# Side-chain replacements in a nanobody directed at Late endosomal/lysosomal adaptor and MAPK and MTOR activator 5

The target is Late endosomal/lysosomal adaptor and MAPK and MTOR activator 5, from Pezizales.

Target sequence: MDPSAITRFLDGVMASPSVSGAILINAQDGLCLGATGKAREDDAPQLLVASRKACDQDGVGCVQIRGGKVSLQLGEKVLVGVFKDV

Starting nanobody (VHH), numbered sequentially rather than by an antibody scheme: QVQLVESGGGLVRPGGSLRLSCAASGSISSLLVMGWYRQAPGKQRELVARIYFFGAINYADSVKGRFTISRDNAKNAVYLQMNSLKPEDTAVYYCNALSVRRGFYEYWGQGTQVTVSS

Predicted starting complex, target first:
């Protein structure tokens, strides 16, 4: 996994005006790989569990937690969550 | 694996238009973001436009209102429509993508030349 690509992604996505947070999660064990904005490290287990039901066969899904929308992309090793203001 | 191939570059007069295409091999749904960067001779590579998996789009200030990025999931492609081209837009344009399919990886295309000249 490329740490500089993770940092670039988190910094870049937070520049979008609709984004309030972002989180990267190890899809195999549920540990948080990085969180920023309104995302919290302890969101990771709930988001991983939710992703297995909410994500389609292409790994894309959306859930609500703590009253906000989280857009999800699930890969083999990484789950990405993007928190959006409603 | 993701491979990115750009096309659509060329020579155009100021005020003209070009449409760049970037074909991705593999599932485009595993791509967190796709976008375009450009690099003019002697300058650093700079962001032009990017589109995220959740639909958000970012543009460099220098291209806002003139360039439009779009994505076609059925064709595994991303496009950059470039209108009102200026000599300052002359550069090699590179397609870029981040993927989570088999890990967290960044991919670059080979580039396509855009030249805006009288």
């Amino acid at each position: 996994m490329d740490p500089s690509a993770i940092t670039r992604f988190l910094d870049g996505v937070m520049a979008s005006p609709s984004v309030s947070g972002a989180i990267l999660i190890n899809a195999q064990d549920g540990l948080c790989l990085g969180a920023t904005g309104k995302a919290r490290e302890d969101d990771a287990p709930q988001l991983l569990v939710a992703s297995r039901k909410a994500c389609d066969q292409d790994g894309v899904g959306c859930v609500q937690i703590r009253g906000g929308k989280v857009s999800l992309q699930l890969g083999e090793k990484v789950l990405v969550g993007v928190f959006k203001d409603v | 694996q993701v491979q990115l191939v750009e096309s659509g570059g060329g020579l155009v007069r100021p005020g003209g238009s070009l449409r760049l295409s970037c074909a991705a091999s593999g599932s485009i749904s595993s791509l967190l973001v796709m976008g375009w960067y450009r690099q003019a001779p002697g300058k650093q590579r700079e962001l032009v436009a990017r589109i995220y998996f959740f639909g958000a789009i970012n543009y460099a200030d220098s291209v806002k209102g003139r360039f439009t990025i779009s994505r076609d999931n059925a064709k595994n492609a991303v496009y950059l429509q470039m209108n009102s081209l200026k000599p300052e837009d002359t550069a090699v344009y590179y397609c870029n993508a981040l993927s989570v399919r088999r890990g967290f990886y960044e991919y670059w295309g080979q580039g396509t030349q855009v030249t805006v000249s009288s």

All structures and binding outcomes described here are predicted by computation, and none comes from a laboratory experiment.

1. The replacement F54Y, in CDR2, is predicted to destabilize the complex relative to the starting design, which serves as the initial baseline. The binder's Phe54 rests against Val13, Val19, Ser71, Val82 and Lys84 of the target. Tyrosine adds a hydroxyl that may be awkward to accommodate among the valines, but the variant cannot be placed reliably on the target, so the cause is uncertain.

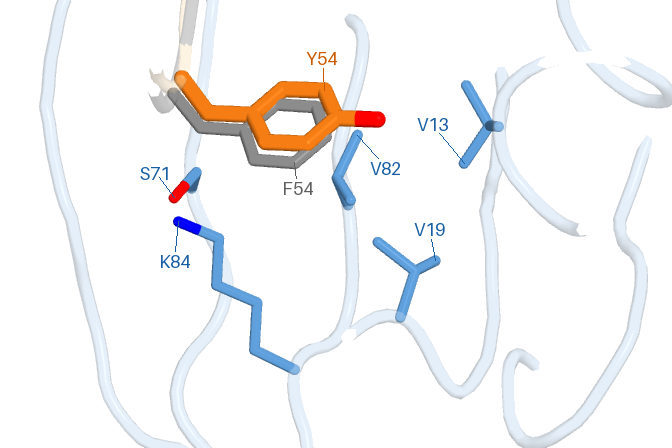
F54Y, with the old side chain in gray, the new one in orange, and target residues Val13, Val19, Ser71, Val82 and Lys84 in blue. Throughout, dashed lines are the polar contacts of just the one model drawn; some don't hold up in repeat predictions, and the text doesn't count them.

2. At the neighboring CDR2 position, F53T is also predicted to destabilize the complex. Phe53 lies across the target's strand residues Ser71, Leu72, Gln73 and Val82. No dependable arrangement emerges with threonine, whose short, partly polar side chain probably cannot cover the same surface.

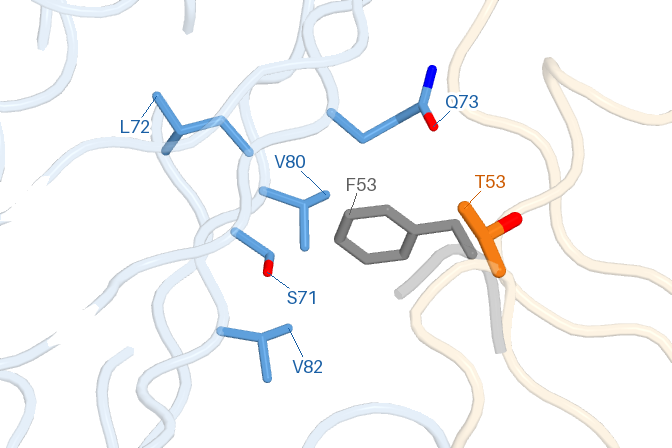
F53T beside target residues Ser71, Leu72, Gln73, Val80 and Val82.

3. Combining S29D in CDR1 with F53L gives a predicted destabilization. The binder's Ser29 has no persistent contact to lose, whereas leucine removes the aromatic ring that covers the target's strands. The binding geometry is uncertain, and the cost cannot be divided between the lost ring and the added negative charge.

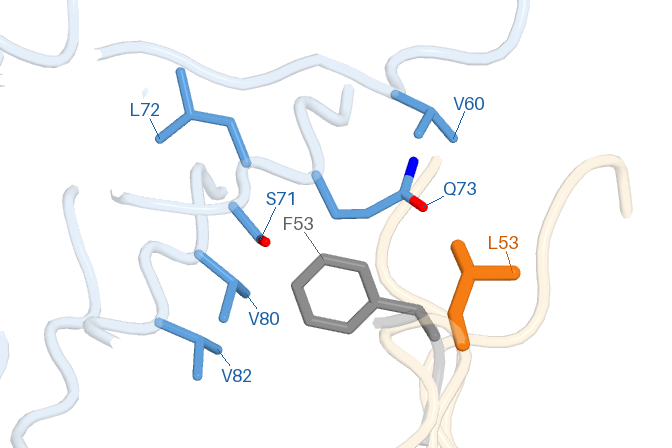
F53L with target residues Val60, Ser71, Leu72, Gln73, Val80 and Val82.

4. Pairing F54Y with R101K in CDR3 leaves predicted stability about the same, and the baseline is retained. Tyr54 still meets the target's Val19, Val82 and Lys84 but no longer Val13 or Ser71, and the binder's Tyr52 loses its hydrogen bond to the backbone of target Gly12. Lys101 preserves the main-chain hydrogen bond with target Glu76, which requires no particular side chain. Comparison with variant 1 suggests that lysine offsets the cost of tyrosine, although the contacts do not show how.

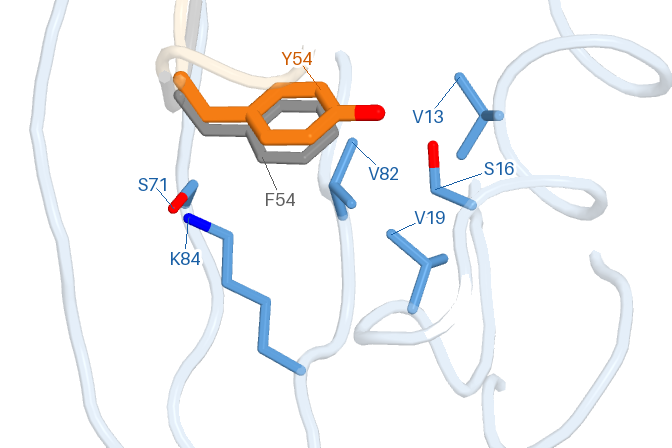
F54Y among target residues Val13, Ser16, Val19, Ser71, Val82 and Lys84.

5. Together, L31F in CDR1 and R101K are predicted to stabilize the complex, and both enter the baseline. Phe31 only grazes the target's Gln73, as leucine does, and Lys101 makes the same backbone hydrogen bond with target Glu76 as arginine. These unchanged contacts leave the gain unexplained, and neither replacement can be credited alone.

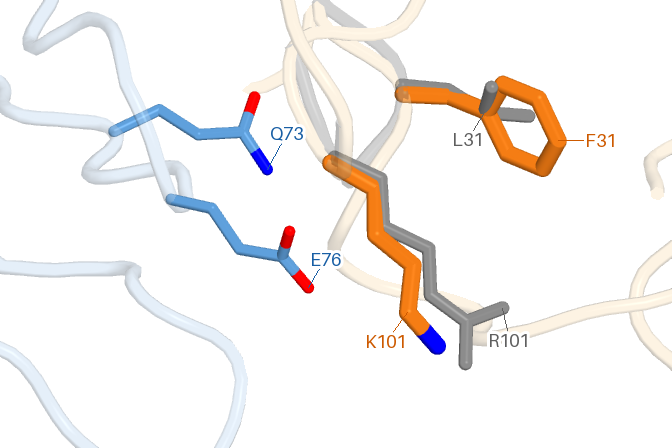
R101K and L31F with target residues Gln73 and Glu76.

6. With S29R, the complex is predicted to be further stabilized, and this variant becomes the baseline. Ser29 scarcely reaches the target's Asp58. Arginine forms salt bridges with target Asp56 and Asp58, lies against Asp58 and Val60, and makes a backbone hydrogen bond to Gln73. Its length and positive charge appear well matched to this acidic loop, enough to outweigh a lost hydrogen bond between the binder's Asn58 and the target's Ser16.

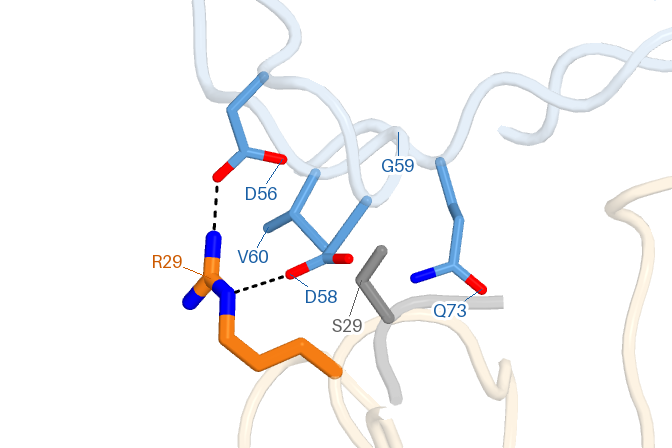
S29R alongside target residues Asp56, Asp58, Gly59, Val60 and Gln73.

7. The variant carrying R29Y and F54I is predicted to destabilize the complex severely. Tyrosine cannot reproduce the salt bridges of Arg29, and isoleucine puts a smaller, branched group in place of the ring that meets target Val13, Val19, Val82 and Lys84. Either loss could matter, but the modelled arrangement is too uncertain to distinguish them.

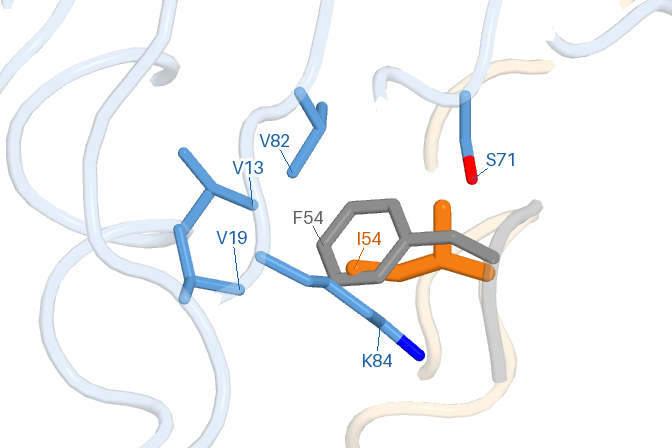
F54I with target residues Val13, Val19, Ser71, Val82 and Lys84.

8. Introducing Y52M and F53M into CDR2 is predicted to destabilize the complex. Tyr52 covers Phe9, Gly12 and Val13 on the target's helix, of which Met52 retains only Val13. Met53 leaves the strand surface occupied by phenylalanine and touches target Val60 instead. Nearby, the binder's Phe54 exchanges target Val13 and Val19 for Ser71, while its Val33 gains contact with target Phe9. Flexible hydrophobic chains seem to be poor substitutes for this pair of flat rings.

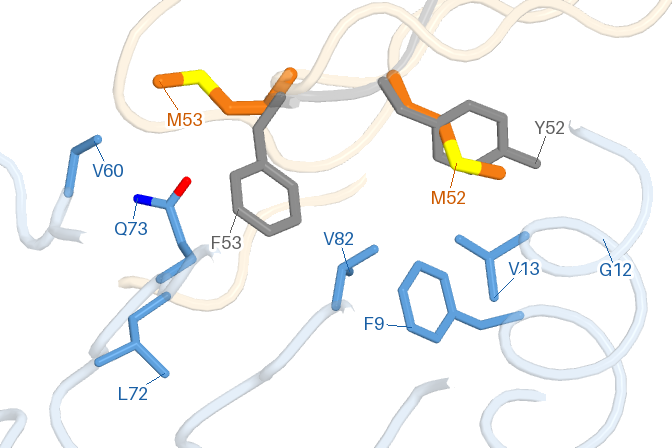
F53M and Y52M with target residues Phe9, Gly12, Val13, Val60, Leu72, Gln73 and Val82.

9. For F53E, the prediction is a large destabilization. The binder no longer adopts a well-defined position on the target. A carboxylate at the site of Phe53, beside target Leu72 and Val82, would probably have to shed water without gaining a compensating salt bridge.

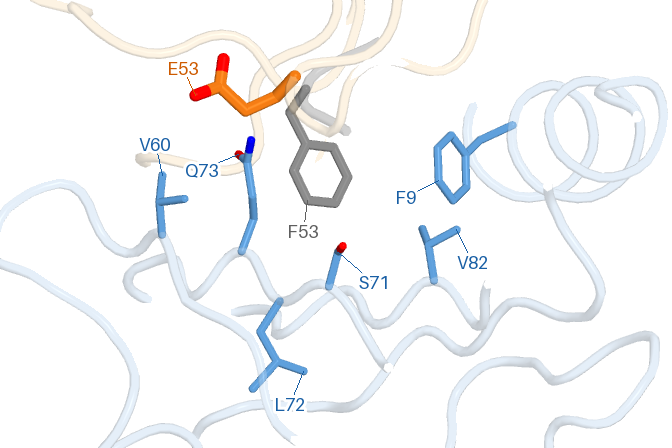
F53E near target residues Phe9, Val60, Ser71, Leu72, Gln73 and Val82.

10. Y52F in CDR2 and F104V in CDR3 are jointly predicted to stabilize the complex, and both are carried forward. Phe52 keeps the contacts with target Phe9, Gly12 and Val13, suggesting that the hydroxyl is dispensable. Phe104 touches the target's Met1, Ala5, Ile6 and Leu24, whereas the smaller Val104 meets Met1 and Val78. The binder's Val33 and Leu98 now reach target Phe9 and Ala5, respectively. Reduced bulk may let the binder settle against the helix, although the two replacements are not tested separately.

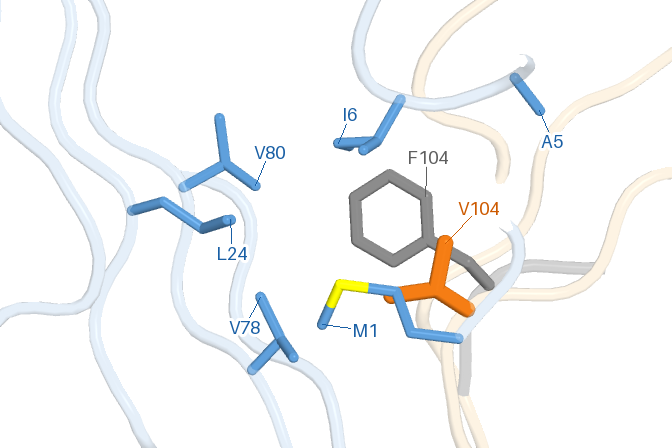
F104V with target residues Met1, Ala5, Ile6, Leu24, Val78 and Val80.

11. When L32N in CDR1 accompanies R102Y in CDR3, the complex is predicted to be strongly destabilized. In the baseline, Leu32 sits against the target's Phe9, Gln73 and Val80, and Arg102 lies against its Glu76. Asparagine would bring a polar amide into a largely hydrophobic site, and tyrosine would remove a positive charge beside an acidic residue. Both explanations are tentative, since the variant yields no trustworthy structure of the complex.

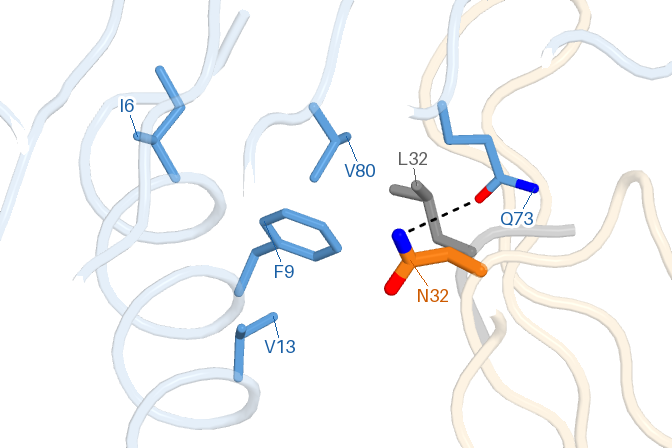
L32N among target residues Ile6, Phe9, Val13, Gln73 and Val80.

12. In CDR3, V100H is predicted to destabilize the complex greatly. Val100 only brushes the target's Gln73, Gly75, Glu76, Val78 and Val80. Histidine presses against Gln73, Gly75 and Val80 and hydrogen bonds to the Gln73 backbone, while the binder's Phe53 also reaches target Val80. However, Leu32 loses its backbone hydrogen bond to target Gln73, and Arg102 parts from target Glu76. Fitting a bulky, polar ring here may cost more than the added contacts return.

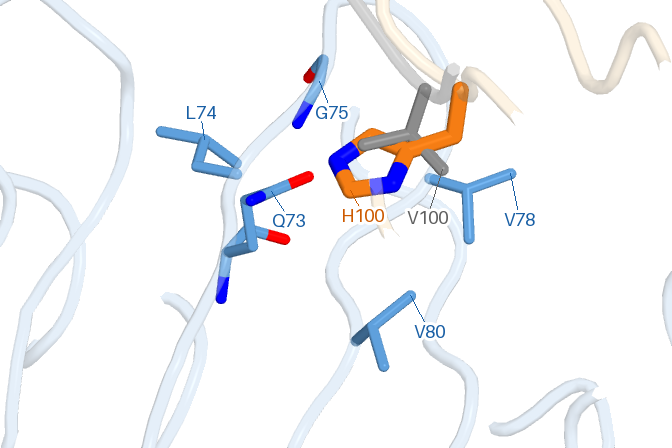
V100H beside target residues Gln73, Leu74, Gly75, Val78 and Val80.

13. The pair L32I and V100I has little effect on predicted stability, and the baseline stands. Ile32 keeps the contacts with target Phe9 and Gln73, including the backbone hydrogen bond, but gives up Val80. Ile100 fits against target Gln73, Val78 and Val80, and the binder's Phe53 gains Val80 as well. Meanwhile, Ser30 and Arg102 lose touch with target Asp58 and Glu76, respectively. Aliphatic exchanges appear tolerable in this combination, perhaps because gains and losses balance.

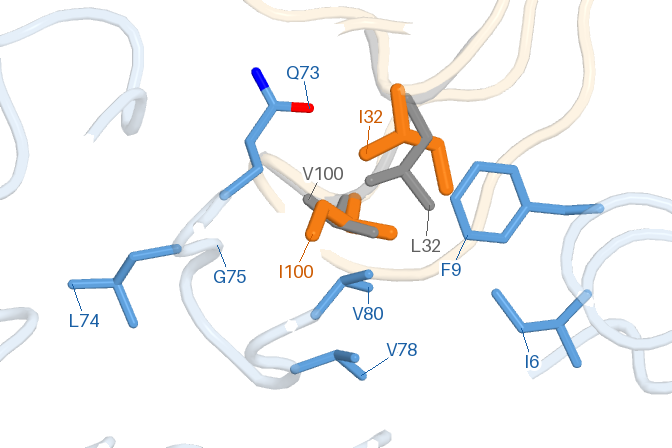
V100I and L32I with target residues Ile6, Phe9, Gln73, Val78 and Val80.

14. The CDR1 replacement S27T produces a large predicted destabilization. Ser27 hydrogen bonds to the target's Asp58, whereas threonine makes no lasting contact. The binder's Arg29 also loses its salt bridges to target Asp56 and Asp58 and its contact with Val60. The added methyl group may alter the local shape of CDR1, so that much of the penalty arises indirectly, through the arginine.

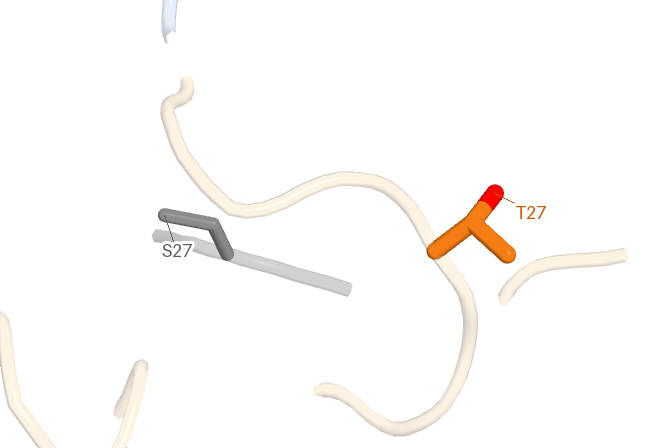
S27T, with the old binder superimposed on the new pose and no target residue near enough to be drawn.

15. F53Q is predicted to destabilize the complex sharply. Like methionine, glutamine touches target Val60 in place of Ser71, Leu72, Gln73 and Val82. The binder's Phe54 gains a backbone hydrogen bond to target Lys84 but loses Val19. In CDR1, Ser30 separates from target Asp58, and Leu32 loses its backbone hydrogen bond to target Gln73. Because glutamine is neutral, charge alone is unlikely to explain the earlier result with glutamate, and the missing ring is a more plausible common cause.

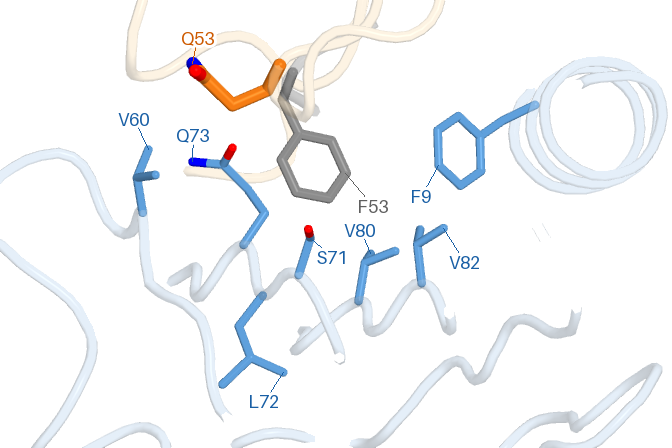
F53Q with target residues Phe9, Val60, Ser71, Leu72, Gln73, Val80 and Val82.

16. Making R50V and F53W together in CDR2 is predicted to stabilize the complex, and both join the baseline. Trp53 retains the contacts of phenylalanine, extends to target Phe9, Val60 and Val80, and hydrogen bonds to the backbone of Leu72. Val50 has no stable contact, so the hydrogen bond from Arg50 to the backbone of target Arg8 disappears. Elsewhere, Phe54 gains target Ser71 and Asn58 bonds to the backbone of target Gly12, while the hydrogen bonds from Ser27 to target Asp58 and from Leu32 to target Gln73 are lost. The broader indole ring is a plausible source of the gain, but its effect is not isolated from that of R50V.

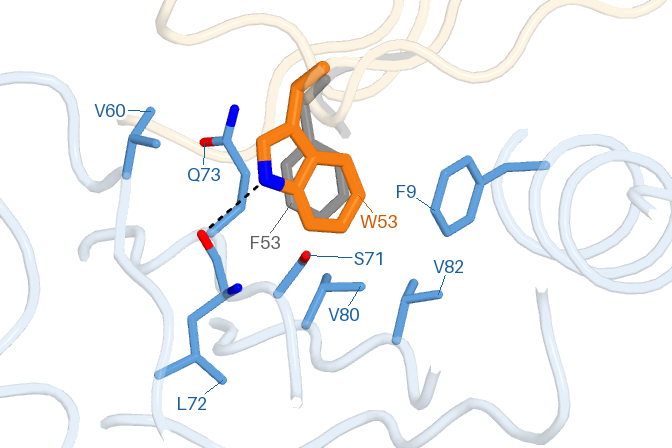
F53W among target residues Phe9, Val60, Ser71, Leu72, Gln73, Val80 and Val82.

17. G103L with E106R, both in CDR3, is predicted to destabilize the complex substantially. Leu103 rests on the target's Lys77, which glycine hardly reaches. Glu106, although close to the like-charged target Asp2, touches Ala5 and forms a salt bridge with Arg8, and Arg106 keeps none of these contacts. The binder's Phe31 also loses a backbone hydrogen bond to target Gln73, while Phe52 and Trp53 lose target Gly12 and Phe9, respectively. Reversing the charge opposite Arg8 may unsettle the binder along the helix, though Leu103 could contribute too.

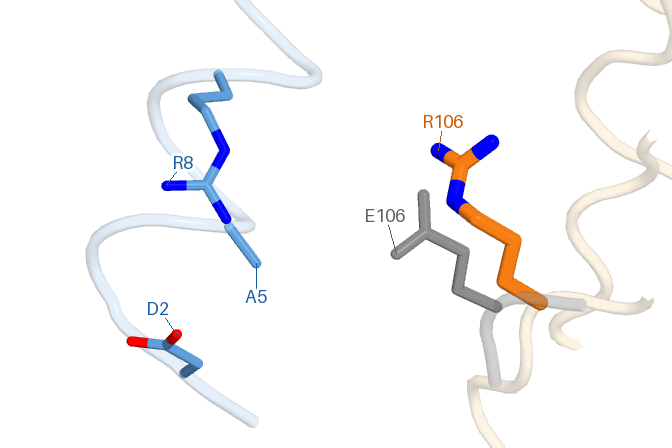
E106R with target residues Asp2, Ala5 and Arg8.

The best design overall is variant 16, which carries S29R, L31F, R50V, Y52F, F53W, R101K and F104V. Its interface is modelled with confidence, and its complex is predicted to be far more stable than that of the starting design.

Final sequence: QVQLVESGGGLVRPGGSLRLSCAASGSIRSFLVMGWYRQAPGKQRELVAVIFWFGAINYADSVKGRFTISRDNAKNAVYLQMNSLKPEDTAVYYCNALSVKRGVYEYWGQGTQVTVSS

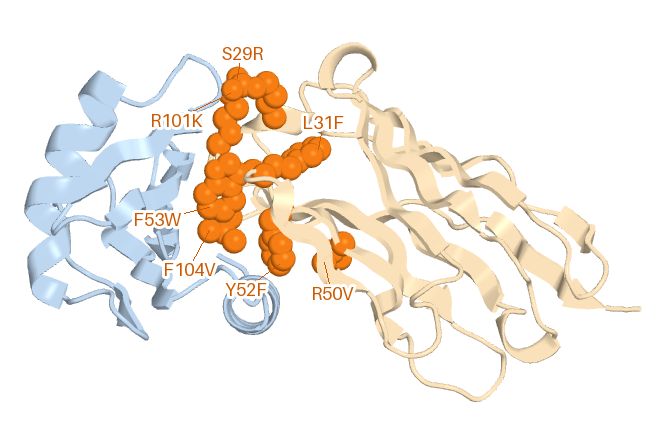
The whole final complex, with the target in pale blue, the binder in pale orange, and side chains that differ from the start as orange spheres.

The predictions favor a binder that covers the target's helix and adjoining strands with aromatic side chains from CDR2. Position 53 appears to need a large ring, with tryptophan in the best design spanning target Phe9, Val60, Ser71 to Gln73, Val80 and Val82. Phenylalanine suits position 52, against target Phe9, Gly12 and Val13, and position 54, against target Val13, Val19 and Val82. Aliphatic residues at binder positions 32, 33, 98 and 104 complete this hydrophobic surface, and a modest aliphatic side chain suits position 100.

Around that core, the predictions favor complementary charges: arginine at binder position 29 facing target Asp56 and Asp58, and glutamate at 106 facing target Arg8. Position 101 meets target Glu76 through its backbone. Serine is preferred to threonine at 27, probably because it leaves Arg29 in place, since its own hydrogen bond is absent from the best design. The clearest things to avoid are small, polar or acidic residues at 53, histidine at 100 and threonine at 27. Paired replacements also argue, less directly, against a polar residue at 32, removal of the rings at 52 and 54, and loss or reversal of the charges at 29 and 106.